We started from an 87-residue minibinder, modelled with its first strand paired against a strand of the target and its first helix beside a neighbouring loop. The target was a T6SS immunity protein Tdi1 C-terminal domain-containing protein from Gammaproteobacteria. Every structure and binding outcome here was predicted by computation, and none was measured at the bench.

The target sequence: MIYKLLDKPISRNVLGCWEKHMWHYTMVIGYSATGAIFLQAPETNEYLVFYPSMPGSNCKRYGEFDSIQDFENEILKEETFPQYCLYPIAPDDLSVLEKNLGKLESDQIYFPKLDPALGGGLELEGFDKGDIWVRTEILGMNRGIE

The starting binder: DIFNDNEELTKLVQEFKAFVIDDFKDGKEIFYVEFKSKKDLIKFSVELAELVKKESKKDEEIGNKETTIKPYIRDGEFYVLIIFKPK

A model of the two together, with the target as the first chain:
Amino acid sequence: MIYKLLDKPISRNVLGCWEKHMWHYTMVIGYSATGAIFLQAPETNEYLVFYPSMPGSNCKRYGEFDSIQDFENEILKEETFPQYCLYPIAPDDLSVLEKNLGKLESDQIYFPKLDPALGGGLELEGFDKGDIWVRTEILGMNRGIE
Amino acid sequence: DIFNDNEELTKLVQEFKAFVIDDFKDGKEIFYVEFKSKKDLIKFSVELAELVKKESKKDEEIGNKETTIKPYIRDGEFYVLIIFKPK
């Protein structure tokens, strides 16, 4: 599983310390296996991907789409998208993580145990799995997000 | 994208604990970088200009682009707009 879409969009308040930085993107619509988070601005039909773990750019704007399905078909299913949404792993690393840690349950993602912002590496043996919303808050705290 | 793929640009963002949003429009990569203060915005803008100059000599992706840096200070909001445009 590279990513999943939620059955229903949920409020961005699950993003904790990051919430106020999301401009007019008020709804979370899905996430990747490594915690890239997909947001929608329902009033303008705009879409954004948020990367709480990326060291440089945290968000990428994708513009307007007529529906979540259109955004999925044009962006999320695009052949090169896994290379971005699975940061910090390569797409081929997913099978290794599944073998080592088991499949993801609901609301779970894979992540390095020691956040790279605190000096951790990206070796797959150092990965764990856990709750996306807890992990997203921790990433923000480690980066000084207010 | 240019920002995430360049180690020195990434380190600069991390130094200022800046929040970065990127966009791609009309063939240009556009970055919005948010700051908590005018002081940080100014310091970042100066350091960024020097870094882009150095990186354009050694980073082929950056060296093949025109770079525009536009600081904005408005109503308690402090951000820098960075535009990388093909030459």

Binder residues Val20 and Asp22 made backbone hydrogen bonds along the target's Asn58 to Arg61 stretch. Beside them, binder Phe19 lay among target Trp18, His21 and Met22, and binder Asp23 formed a salt bridge with target Arg61.

Our first candidate, Glu34Leu, showed reduced predicted binding to the target. Glu34, on the binder's second strand, had hydrogen-bonded to target His21 and Trp23. A leucine side chain cannot do that, which may explain the loss, although the variant could not be placed reliably. The start remained the current lead.

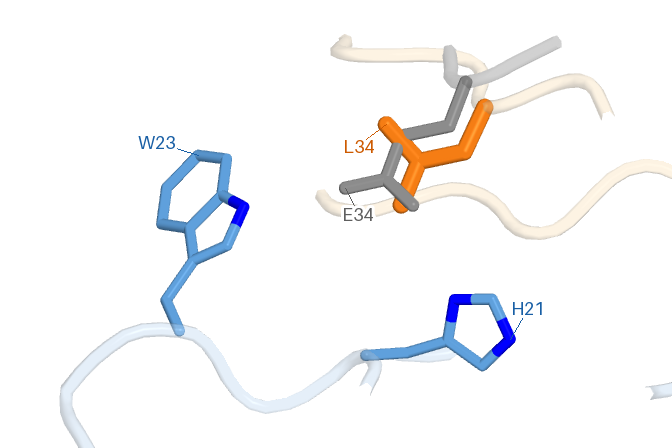
Glu34Leu is shown with the old side chain gray, the new one orange, and target His21 and Trp23 blue. These views use one predicted model apiece and draw its polar contacts as dashes; the text follows the consensus of the predictions, so the two can differ.

Relative to the current lead, Lys17Asp seemed to disfavor complex formation in the model. This binder loop lysine had only grazed target Arg143, and the variant's position was uncertain, so the contacts offered no explanation.

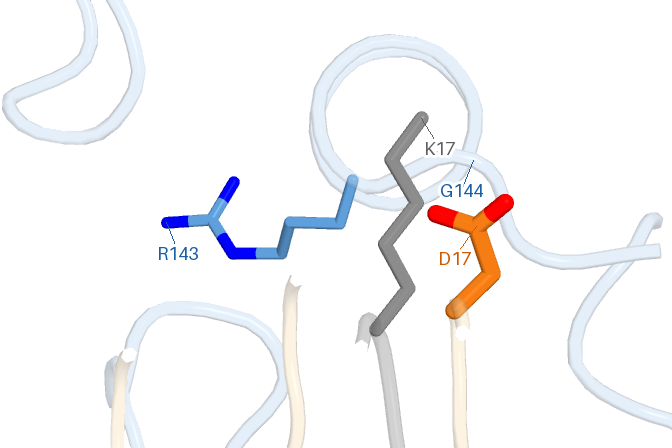
Lys17Asp is shown with target Arg143 and Gly144.

With Thr10Asp in place, the target was predicted to be engaged worse than by the current lead. Thr10, in the binder's first helix, had rested against target Pro55. No dependable arrangement emerged for the variant, but a charge plausibly suited that nonpolar ring poorly.

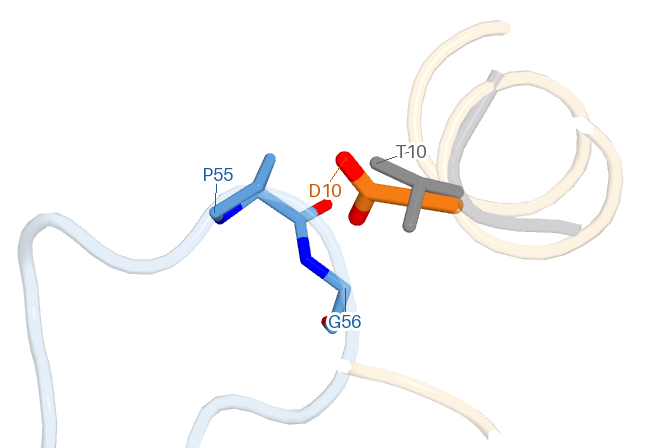
Thr10Asp, laid onto the earlier design's pose, is shown with target Pro55 and Gly56.

The Asp22Ser variant bound the target far better, according to the prediction. On the binder's first strand, serine kept the backbone pairing with target Cys59 and Arg61, and traded aspartate's contact with target Lys60 for another hydrogen bond to the Cys59 backbone. Elsewhere, binder Val13 met target Gly56, while binder Lys36 lost its bond to target Gly144. A small, neutral hydroxyl probably fitted beside the paired strands more easily than a carboxylate, which is costly to strip of water. This became the current lead.

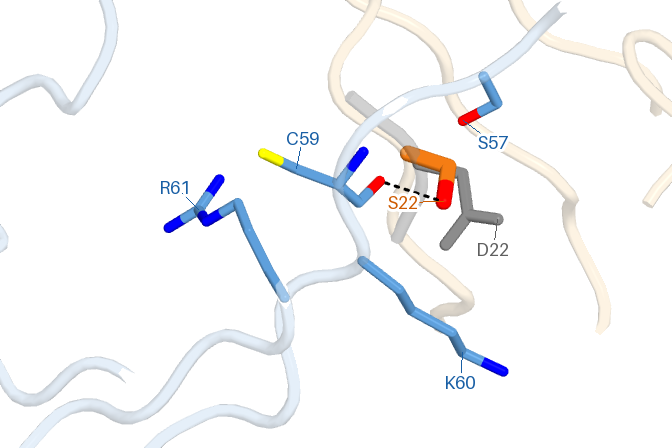
Asp22Ser is shown with target Ser57, Cys59, Lys60 and Arg61.

The Tyr32Ile candidate showed sharply reduced predicted binding. In the current lead, this second-strand tyrosine lay against target Trp23 and hydrogen-bonded to target Arg61. Isoleucine kept only the tryptophan contact, suggesting that the aromatic ring, its hydroxyl or both mattered.

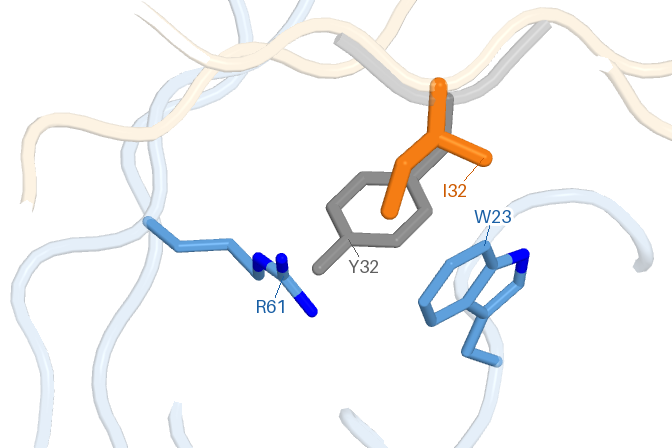
Tyr32Ile is shown with target Trp23 and Arg61.

Glu34Leu, now tried alongside Ser22, seemed to disfavor the modelled complex relative to the current lead. Leucine touched target Trp23 but gave up the hydrogen bonds to that residue and to target His21. New contacts elsewhere, including binder Phe19 with target Phe50, apparently did not compensate.

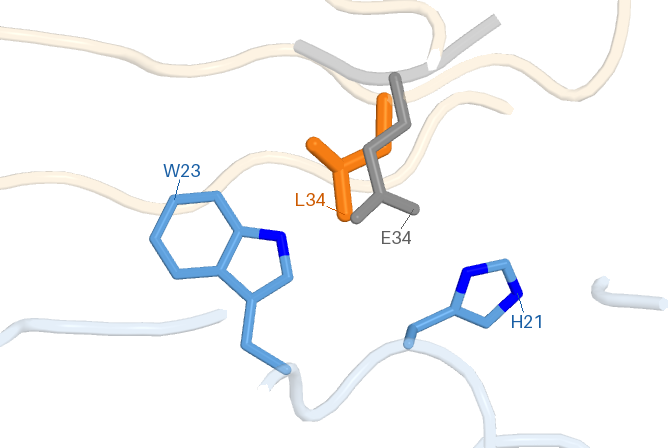
Glu34Leu is shown with target His21 and Trp23.

With Phe35Leu in place, the target was engaged better in the prediction. Neither side chain at this binder loop position made lasting contact with the target. Its neighbours changed, however: Lys36 regained its bond to the backbone of target Gly144, and Glu34 lost its bond to target Trp23. The benefit may therefore have come indirectly, through a shift in the loop. Leu35 joined Ser22 in the current lead.

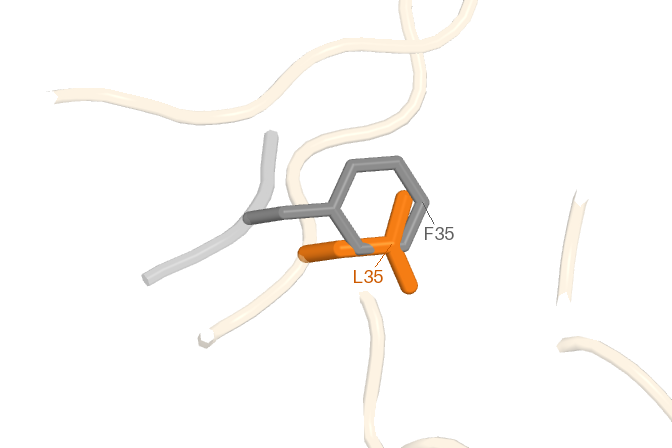
Phe35Leu is shown with no target residue close enough to draw.

The Val20Tyr variant probably bound worse, judging by the model. Valine, on the binder's first strand, had nestled against target Gly56 and Ser57. Tyrosine leaned on target Asn58 instead and lost the hydrogen bonds to it, though pairing with target Cys59 survived. The binder's N-terminal residues also lost contacts, as if the large ring had crowded that corner.

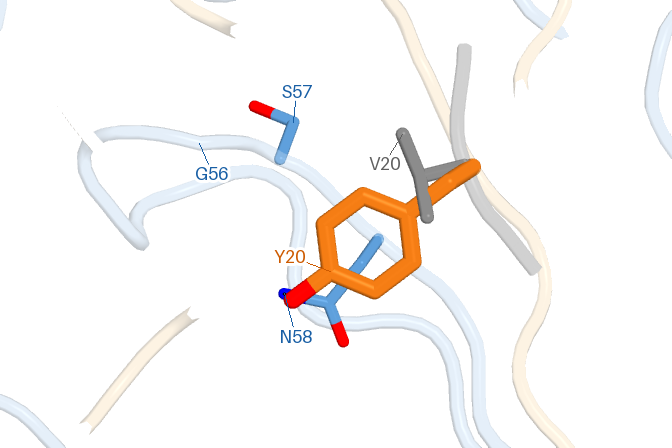
Val20Tyr is shown with target Gly56, Ser57 and Asn58.

The Phe19Tyr candidate showed greatly reduced computed binding. This first-strand ring still touched target Trp18, His21, Met22, Asn58 and Cys59, and even added a hydrogen bond to the His21 backbone. Those contacts did not explain the drop. Perhaps the new bond could not repay the cost of fitting a hydroxyl into a snug, largely nonpolar pocket.

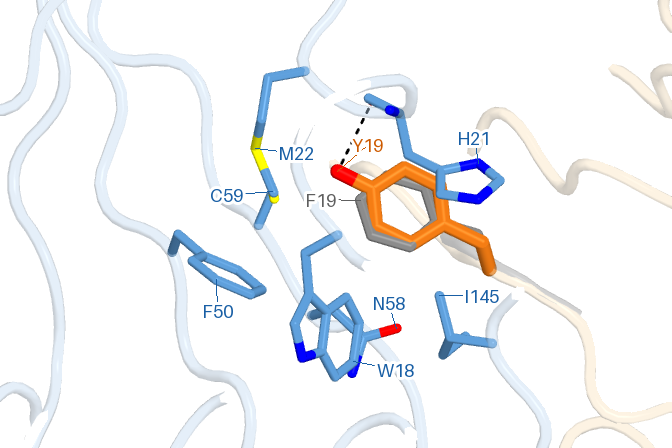
Phe19Tyr is shown with target Trp18, His21, Met22, Phe50, Asn58, Cys59 and Ile145.

Relative to the current lead, Asn4Asp seemed to leave predicted complex formation about unaffected. In the binder's N-terminal loop, the similarly shaped aspartate still touched target Met54 and bonded to the backbone of target Gly56 and Ser57. It gained a further bond to Ser57, while nearby packing on target Pro55 and Gly56 thinned. These changes may have cancelled out, and Asn4 stayed.

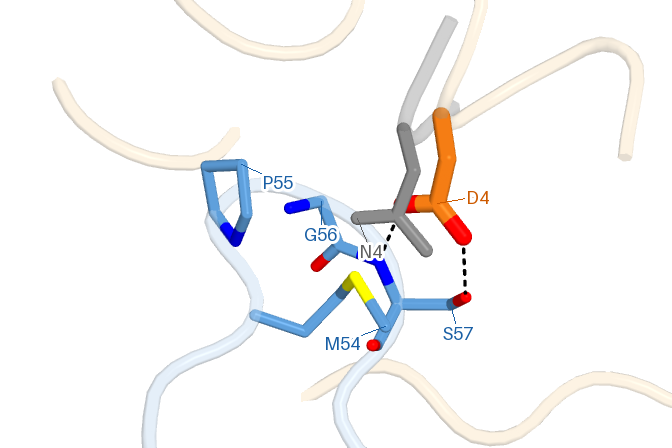
Asn4Asp is shown with target Met54, Pro55, Gly56 and Ser57.

With Glu34Trp in place, modelled engagement of the target was far worse than for the current lead. Tryptophan lay against target Trp23, but the hydrogen bond to target His21 disappeared, along with some contacts from the binder's N-terminus. As with leucine, nonpolar contact seemed a poor substitute for that bond.

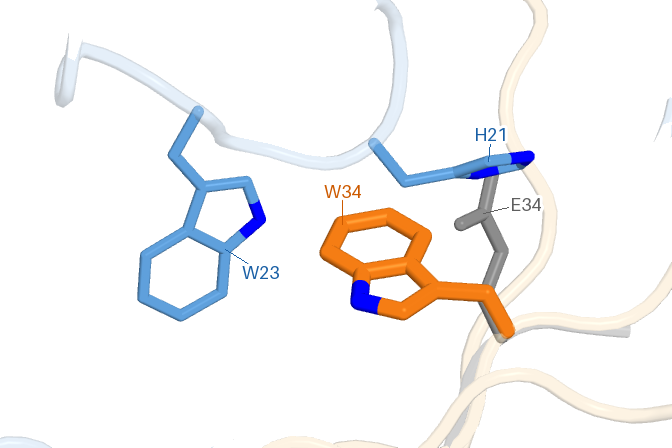
Glu34Trp is shown with target His21 and Trp23.

The Val13Leu variant was expected to bind about equally well. Either side chain reached target Gly56 from the binder's first helix, and the surrounding contacts shuffled, with gains and losses. There was apparently room for leucine but no advantage, so Val13 was retained.

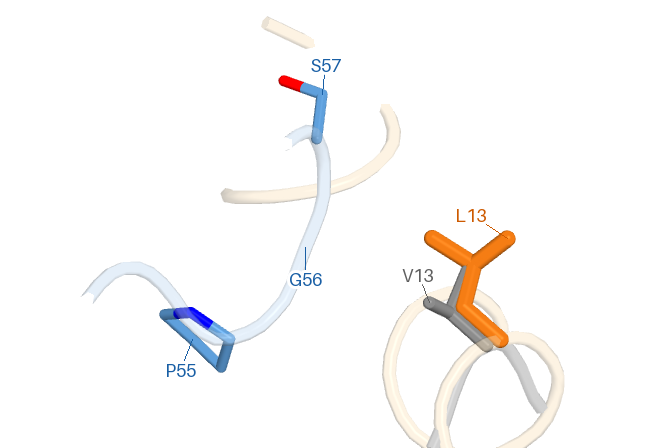
Val13Leu is shown with target Pro55, Gly56 and Ser57.

The Val20Leu candidate showed much weaker predicted binding. The backbone bonds to target Asn58 and Cys59 held, but the packing against target Gly56 and Ser57 vanished, and the binder's N-terminus again lost contacts. Taken with the tyrosine result, this suggested that the site needed valine's compact, beta-branched shape as well as the strand pairing.

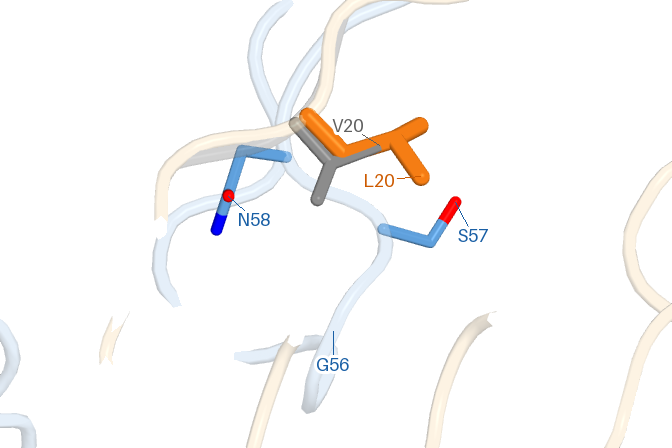
Val20Leu is shown with target Gly56, Ser57 and Asn58.

On the current lead carrying Ser22 and Leu35, Glu34Leu seemed to strongly disfavor the computed complex. Glutamate here bonded only to target His21, and leucine merely brushed that residue and target Trp23. Losing the histidine bond was again the likely cause.

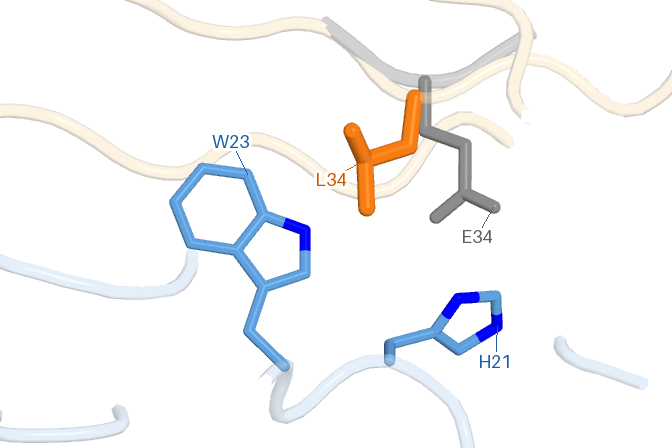
Glu34Leu is shown with target His21 and Trp23.

With Ile82Val in place, the target was predicted to be engaged better. Neither residue, on the binder's fourth strand, touched the target consistently, so the contacts left the gain unexplained. The smaller side chain may have eased the binder's own packing. The mutation was carried forward.

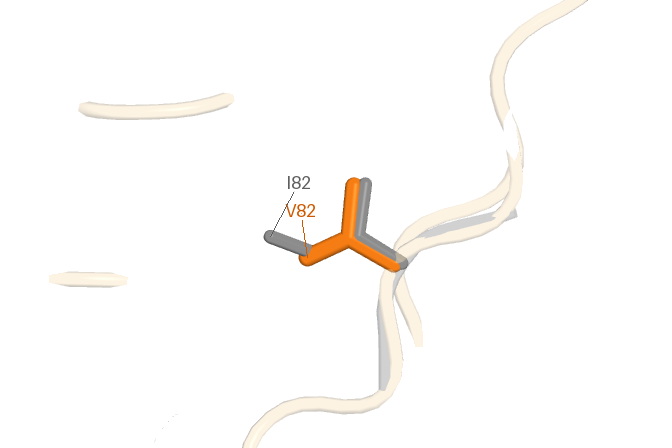
Ile82Val is shown with no target residue close enough to draw.

The Leu41Arg variant probably bound better, by the model's estimate. This position in the binder's second helix had no persistent target contact before or after. Elsewhere, binder Arg74 settled against target Trp23, and binder Asp1 lost its bond to target Ser57. The effect was presumably indirect, and Arg41 entered the current lead.

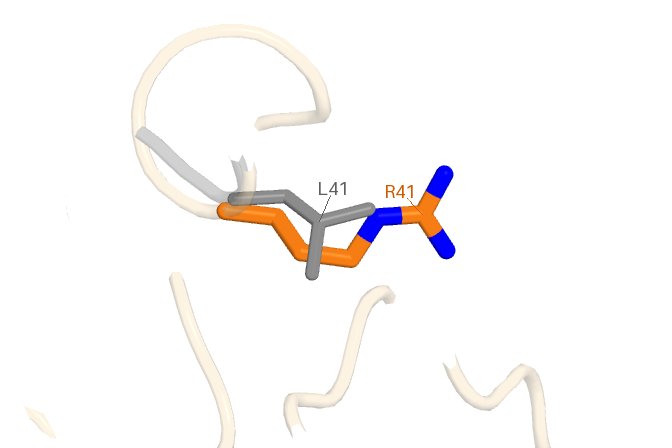
Leu41Arg is shown with no target residue close enough to draw.

The best design overall thus combined Asp22Ser, Phe35Leu, Ile82Val and Leu41Arg. Its predicted binding was far better than the start's, and its interface was modelled with confidence.

Its sequence: DIFNDNEELTKLVQEFKAFVISDFKDGKEIFYVELKSKKDRIKFSVELAELVKKESKKDEEIGNKETTIKPYIRDGEFYVLVIFKPK

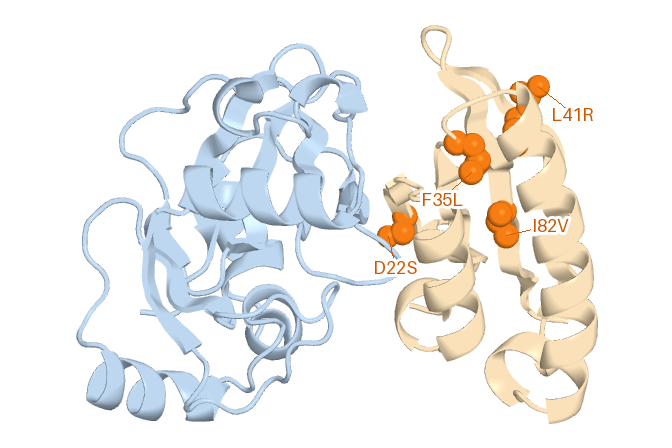
The final complex is shown with the target pale blue, the binder pale orange, and side chains that differ from the start as orange spheres.

So what did this target want from a binder? The predictions favored a strand paired with target Asn58, Cys59 and Arg61, carrying phenylalanine at binder position 19, compact valine at 20 and small, neutral serine at 22. On the next strand, they favored tyrosine at 32 against target Trp23, and glutamate at 34 to hydrogen-bond with target His21. Binder Ile21, Arg74 and Tyr79 also met that tryptophan, and Asp23 kept its salt bridge, but none of these was varied. Away from the interface, the predictions preferred binder Leu35, Arg41 and Val82, for reasons that remained uncertain.

Similar side chains were tolerated at binder positions 4 and 13. The changes to avoid, as modelled, were a hydroxyl on the ring at 19, extra bulk at 20, isoleucine at 32, hydrophobic replacements at 34, and aspartate at 10, 17 or 22.